# Nanobody replacements against an NADPH-dependent FMN reductase-like protein

The target is an NADPH-dependent FMN reductase-like domain-containing protein from Bacteroidales.

Target sequence: MKIVILTGSPRKKGNSNYLAEQFAKGANNAGHEVFVFDCVKQKVGGCLACDFCEMNGPCSQKDDFTNILRPQLETADMIVLVSPIYYYGLSSQLKAVIDRFYALNGSMRNKKSALLVTMADTNNATAFSAVDYYHALGRYLGWKNVGEVIGKGLWGKADALGSPAANNAYELGKSL

Starting nanobody, numbered sequentially: EVQLVESGGGLVQAGGSLRLSCVASGITISSRMMAWYRQPPGNERDWVATIFETRALYADSVKGRFTVSRDNAKNTLYLQMNSLEPEDTATYYCWDYDSYIWGQGTLVTVSS

Structure prediction before any mutation:
């Protein structure tokens, strides 16, 4: 199947991006096509609420969402959301991309999904609001949630290397 | 060593009920973030429910029919399944967010 991974970390070598790399490695080893979109590096504006697209049409913004990501989303079987936990939520850059789903709302329905998040904190309570948001988003879009990975206690660069969370992200991708 | 052992699966008629149990060892489940997943024959695992402290979240397909709970004294996670339908046929797994451990699974078969 075709898998689109949305990464929201401002740090290219950050722990959440490493989880995304491990998931992609597992999914590729299982024979899936993986496309990774860096929500921070790419130029994506937030939704302007202009309603030009009427939820199923061209977006008024001709940025990297429209020109690069949208064609990939339209053919994707699975969406993977990847982010550090910032202030109890997904990164603002990932959220901006999610808000742009409005232009292709019907196309975003009924996909498979997974969530990969990382945080310095070791207490799962810190991640619960992000997990709850992901569940609500999936409920609205009719997504089939196939797994969630919460990488805890990941403070510095490279802390995810060889971690249980990284191994779990790889196995999740491989299991598809 | 952490282990999760599911039980309570079986054959049931449509409209019937089952209660699944997941007995934990090597961890204490109280206040722990845990989930139930299911894997229909020939398909990927599918999320069913998550429990954290006293809060529970459910997939749309089971909301109103299934209830996740726990008994801290028995170190056991439960899934009460009511109004079962043939599409609920699957192997059911409990999962621990902290250890990333799955149980071995328990098969539920719902006949029409």
């Amino acid at each position: 199947m075709k898998i689109v991974i949305l990464t929201g970390s401002p740090r290219k070598k950050g722990n959440s991006n490493y989880l995304a790399e491990q998931f992609a490695k597992g999914a590729n080893n299982a024979g899936h096509e993986v496309f990774v979109f860096d929500c921070v590096k790419q130029k994506v504006g937030g939704c302007l609420a202009c309603d030009f697209c009427e939820m199923n049409g061209p977006c008024s913004q001709k940025d990297d969402f429209t020109n690069i990501l949208r064609p990939q989303l339209e053919t994707a079987d699975m969406i993977v959301l990847v982010s550090p936990i910032y202030y109890y939520g997904l990164s603002s850059q990932l959220k901006a991309v999610i808000d742009r789903f409005y232009a292709l709302n019907g196309s975003m329905r009924n996909k498979k999904s997974a969530l990969l998040v990382t945080m310095a904190d070791t207490n799962n309570a810190t991640a619960f609001s992000a997990v709850d948001y992901y569940h609500a988003l999936g409920r609205y879009l009719g997504w089939k949630n196939v797994g969630e990975v919460i990488g805890k206690g990941l403070w510095g660069k490279a802390d995810a290397l060889g971690s249980p969370a990284a191994n779990n992200a790889y196995e999740l991708g491989k299991s598809l | 060593e952490v282990q999760l052992v599911e039980s309570g699966g079986g054959l049931v008629q449509a409209g019937g009920s089952l209660r699944l149990s997941c007995v934990a060892s090597g961890i204490t489940i109280s206040s722990r973030m845990m989930a139930w997943y299911r894997q229909p024959p020939g398909n990927e695992r599918d999320w069913v429910a998550t429990i954290f402290e006293t809060r529970a979240l459910y997939a749309d397909s089971v909301k109103g029919r299934f209830t996740v709970s726990r008994d801290n004294a028995k170190n056991t996670l439960y899934l009460q399944m009511n109004s079962l339908e043939p599409e609920d046929t699957a192997t059911y797994y409990c999962w621990d967010y902290d250890s990333y451990i799955w149980g071995q699974g328990t098969l539920v078969t719902v006949s029409s």

All structures here are modeled, and every effect on binding is predicted rather than measured.

## F52N

What happens to binding in the F52N variant?

Prediction: It likely goes down. In CDR2, F52 rests against target N124, A125 and F128. The asparagine variant cannot be placed reliably, but losing a ring beside F128 is a plausible cause. The starting design remains the current lead.

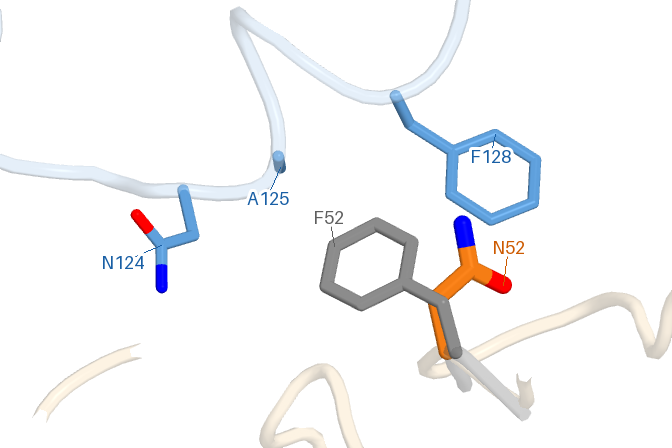
F52N near target N124, A125 and F128, with the old side chain gray, the new one orange and target residues blue. The close-ups each come from a single predicted structure, whose polar contacts are dashed; the text follows the consensus of the predictions, so the two can differ.

## Y97A

Does Y97A leave the target bound more firmly than the current lead does?

Prediction: No, less firmly. Y97, in CDR3, hydrogen-bonds to target E148 and lies against E148 and I150. The variant's pose is uncertain, though alanine has neither the hydroxyl nor the reach for that role.

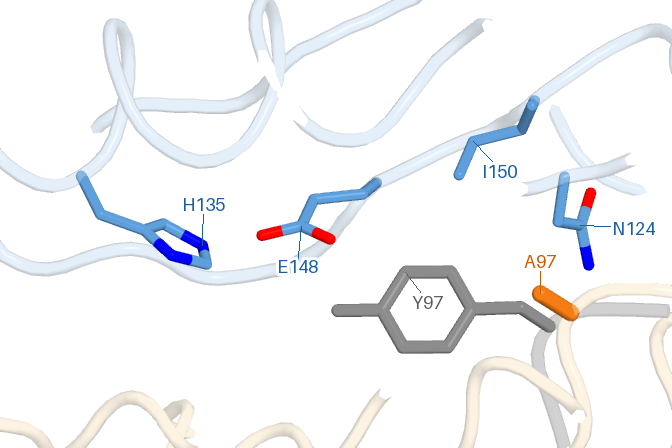
Y97A with target E148 and I150.

## Y97D

Should I prioritize Y97D when choosing which binders to make?

Prediction: No, expected binding falls sharply. No dependable pose emerges. Aspartate removes the ring from target I150 and may also repel target E148, the tyrosine's hydrogen-bond partner.

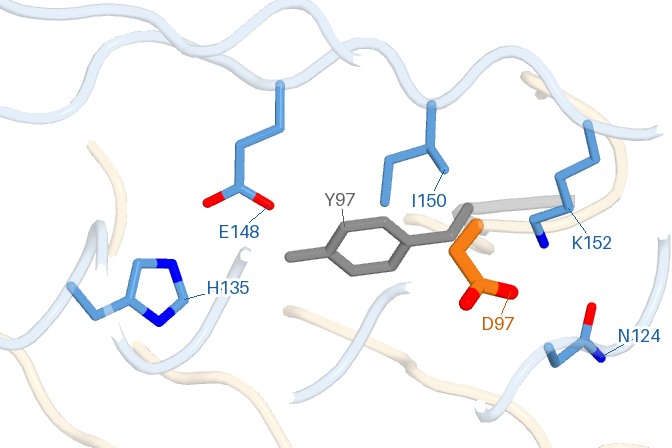
Y97D with target E148, I150 and K152.

## D98Y

Would you expect D98Y to loosen this binder's hold?

Prediction: Yes, it likely loosens a great deal. D98, in CDR3, forms a salt bridge with target K152 and a hydrogen bond to N124. The variant's placement is unresolved, but a neutral, bulky tyrosine cannot keep that charge pairing.

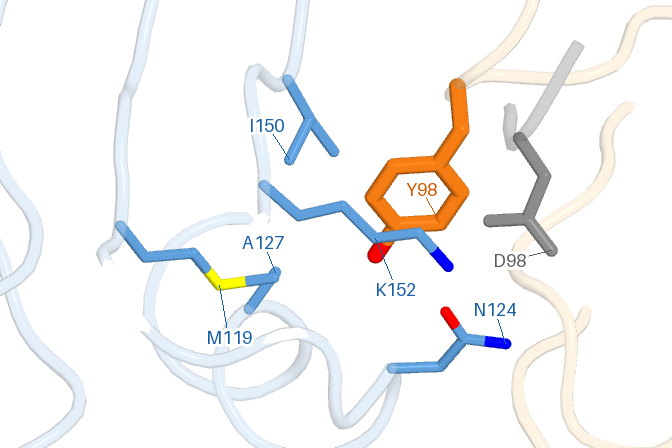
D98Y with target N124, I150 and K152.

## F52Y/L57Q

How does F52Y/L57Q rate for affinity: positive, negative or null?

Prediction: Positive, most likely. In CDR2, Y52 keeps the phenylalanine's packing and adds a hydrogen bond to the backbone of target A125. Q57 gives up the leucine's contact with target F128, stays against D132 and H135, and hydrogen-bonds to D132. Binder T50 also meets target H135.

The added polar bonds may help, though this trial cannot separate the replacements. F52Y/L57Q becomes the current lead.

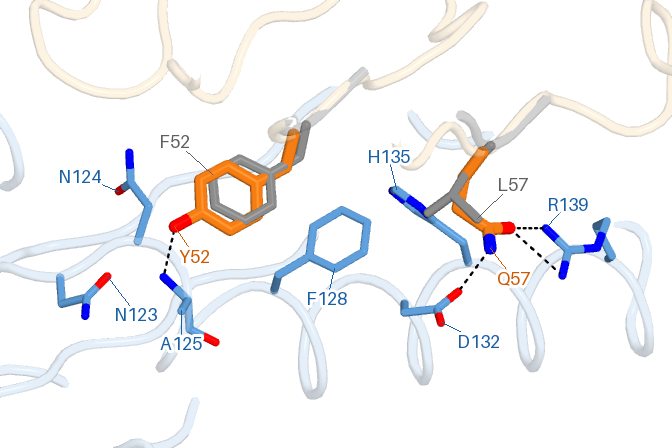
F52Y/L57Q with target A125, F128, D132 and H135.

## M33L

Imagine the current lead with only M33L changed. How would its affinity compare?

Prediction: Lower. M33, in CDR1, touches target N124, F128 and V131, whereas leucine misses V131. Both are hydrophobic, so methionine's longer, more flexible chain may be what suits this spot.

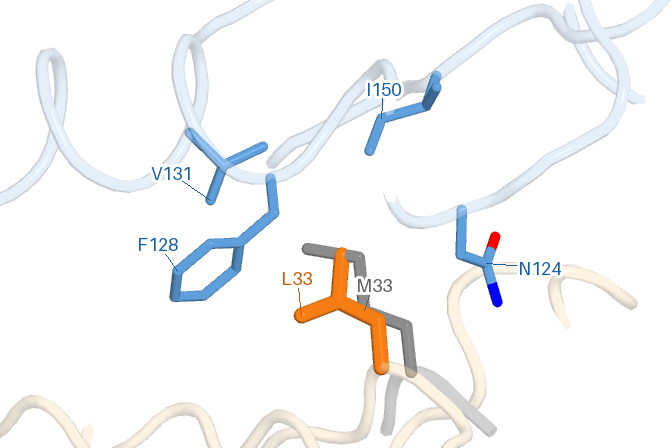
M33L with target N124, F128 and V131.

## Y97K

What happens to binding with Y97K?

Prediction: It likely drops steeply. Lysine could in principle pair with target E148, but modeling yields no trustworthy arrangement. A positive charge seems a poor substitute for a ring lying across target E148 and I150.

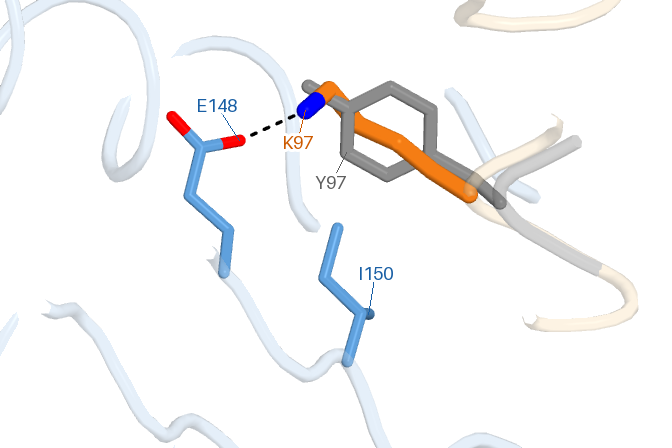
Y97K with target E148 and I150.

## Y97Q

I'm curious: does Y97Q grip the target more firmly than the current lead?

Prediction: No, less firmly. Glutamine touches target I150 and hydrogen-bonds to its backbone, but abandons E148. Binder M33 also loses target N124. New contacts, from binder Y37 to target V146 and a salt bridge from binder R55 to target D132, apparently fail to compensate.

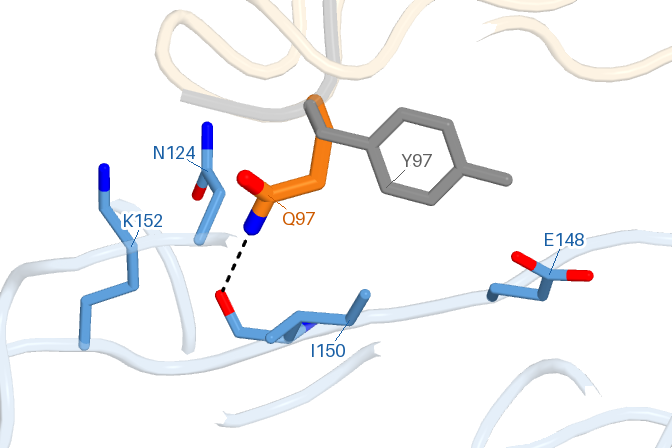
Y97Q with target E148 and I150.

## Q57D

Is Q57D worth prioritizing?

Prediction: Yes, modeled binding rises. Aspartate trades the glutamine's hydrogen bond to target D132 for one to H135 and a salt bridge with R139. Binder R55 pairs with target D132, and the backbone of binder Y58 hydrogen-bonds to target R139.

This network probably outweighs the repulsion between D57 and target D132. Q57D joins the current lead.

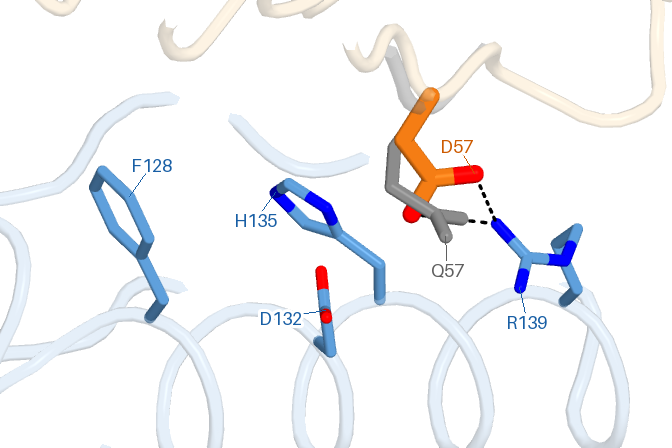
Q57D with target D132, H135 and R139.

## Y100M

Would you expect Y100M to loosen the hold?

Prediction: No, it likely tightens it. At this CDR3 position, methionine keeps the tyrosine's packing against target P164, A165 and N168 but loses its hydrogen bond to the I150 backbone. Elsewhere, binder Y52 gains contact with target V131 and a hydrogen bond to H135, while binder D57 stops packing against H135.

The local contacts do not explain the gain; a flexible side chain may let the whole interface settle differently. Y100M is carried forward.

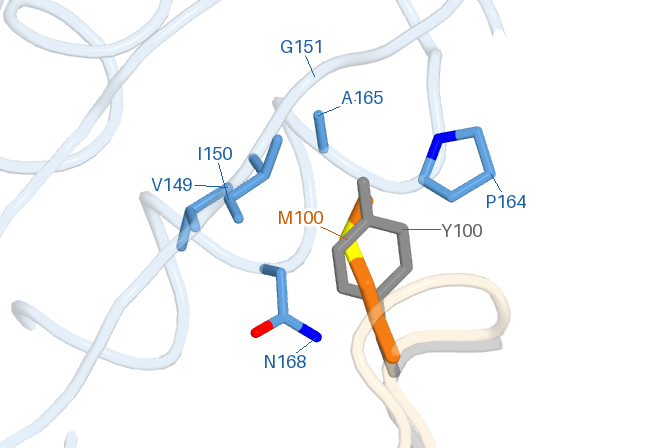
Y100M with target I150, P164, A165 and N168.

## Y97V

Is Y97V positive, negative or null for affinity?

Prediction: Strongly negative, most likely. The model cannot settle on a pose. Valine is hydrophobic, but short and unable to hydrogen-bond to target E148. Together with the other replacements here, this suggests that tyrosine's ring and hydroxyl are hard to do without.

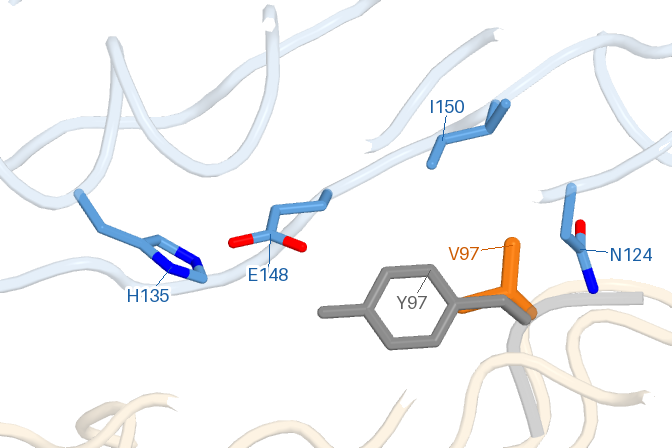
Y97V with target E148 and I150.

## D57R

Suppose a binder differs from the current lead only by D57R. How does its affinity compare?

Prediction: Much lower. Arginine turns the repulsion with target D132 into a salt bridge, but forfeits the bonds to H135 and R139. Binder Y52 gains target A125 while losing V131 and its hydrogen bond to D132, and binder M33 leaves target I150. Pairing with R139 appears more valuable here than pairing with D132.

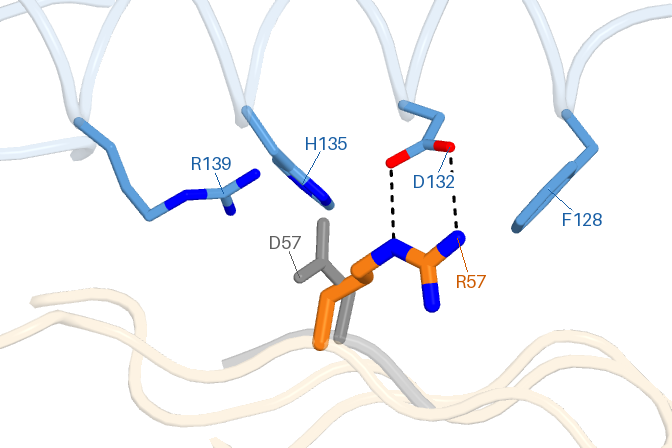
D57R with target D132, H135 and R139.

## D57E

What does D57E do to binding?

Prediction: It likely falls a long way. Glutamate keeps the hydrogen bond to target H135 and the unfavorable closeness to D132, yet misses the R139 salt bridge. Binder Y52 and M33 suffer the same losses as with arginine, although binder R55 gains target F128. One extra methylene apparently misplaces the charge.

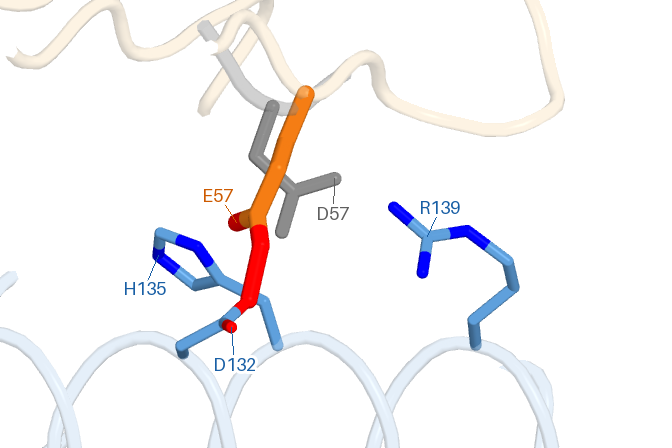
D57E with target D132, H135 and R139.

## Y52F

Does Y52F bind the target more firmly than the current lead?

Prediction: No, about as firmly. Phenylalanine still lies against target F128 and V131, but loses contact with D132 and the hydrogen bonds to D132 and H135. Binder T50 also leaves target H135.

The ring seems to matter more than the hydroxyl. That hints that L57Q drove the earlier joint gain, though the background has since changed. The current lead keeps Y52.

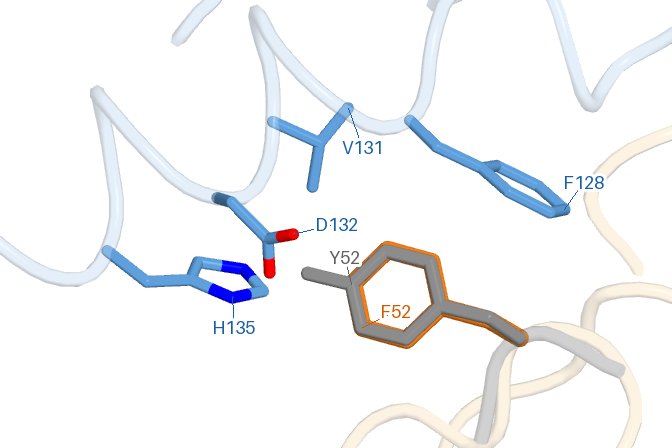
Y52F with target F128, V131, D132 and H135.

## E53F

Should E53F be a priority for making?

Prediction: No, computed binding falls substantially. Both side chains touch target F128 from CDR2, so the ring finds no new partner. Meanwhile, binder Y52 loses its packing and hydrogen bond with target D132, and binder M33 loses target I150. The added bulk may unsettle its neighbors.

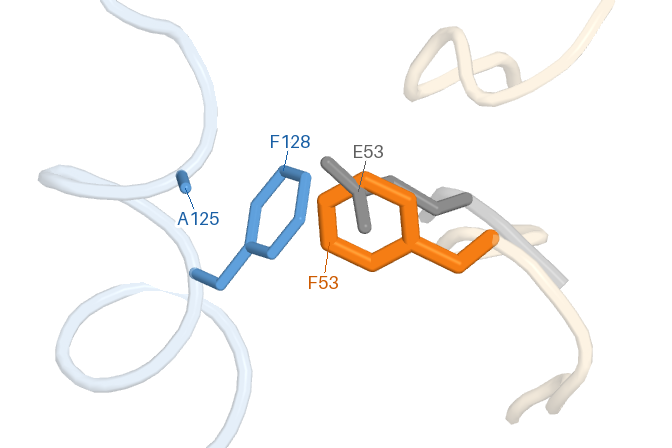
E53F with target A125 and F128.

## Y58K

Would Y58K loosen the binder's hold?

Prediction: No, the expected hold is about the same. This CDR2 residue hydrogen-bonds to target R139 through its backbone, which lysine does too. Binder K63 is no longer near the like-charged target R139, with no evident benefit. The current lead keeps Y58.

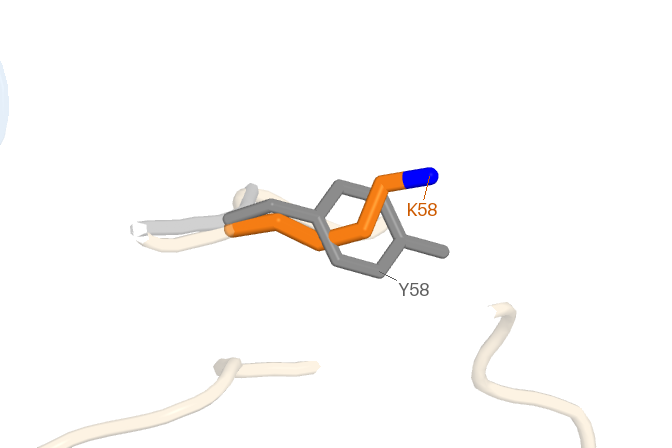
Y58K, with no target residue close enough to be drawn.

## What this target wants from a binder

The best design overall carries F52Y/L57D/Y100M. It is predicted to bind far better than the start, with moderate confidence in the modeled interface.

Final sequence: EVQLVESGGGLVQAGGSLRLSCVASGITISSRMMAWYRQPPGNERDWVATIYETRADYADSVKGRFTVSRDNAKNTLYLQMNSLEPEDTATYYCWDYDSMIWGQGTLVTVSS

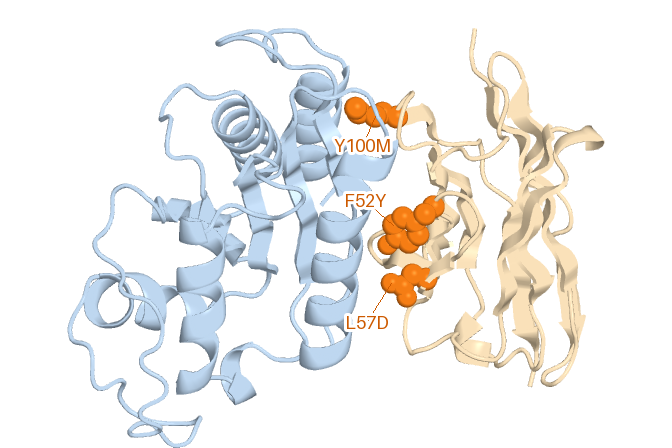
The final complex, with the target pale blue, the binder pale orange and side chains that differ from the start as orange spheres.

Along the target helix bearing F128 and V131, the predictions favor methionine at binder position 33 and an aromatic ring, tyrosine or phenylalanine, at 52. Farther along, they favor a short acid at 57, where aspartate reaches target H135 and R139 while binder R55 pairs with target D132.

Along the target strand from E148 to K152, they favor tyrosine at binder 97 and aspartate at 98. Methionine is preferred to tyrosine at 100, against target P164, A165 and N168. Position 58 contributes its backbone and accepts tyrosine or lysine. Framework contacts, including binder E44 with target K112 and binder W47 with target N145, persist but are untested.

The predictions argue against replacing Y97, putting tyrosine at 98 or phenylalanine at 53, shrinking 52 to asparagine, or using a long charged side chain at 57. Even the conservative M33L and D57E lower predicted binding, which suggests that reach and shape matter here as much as chemical class.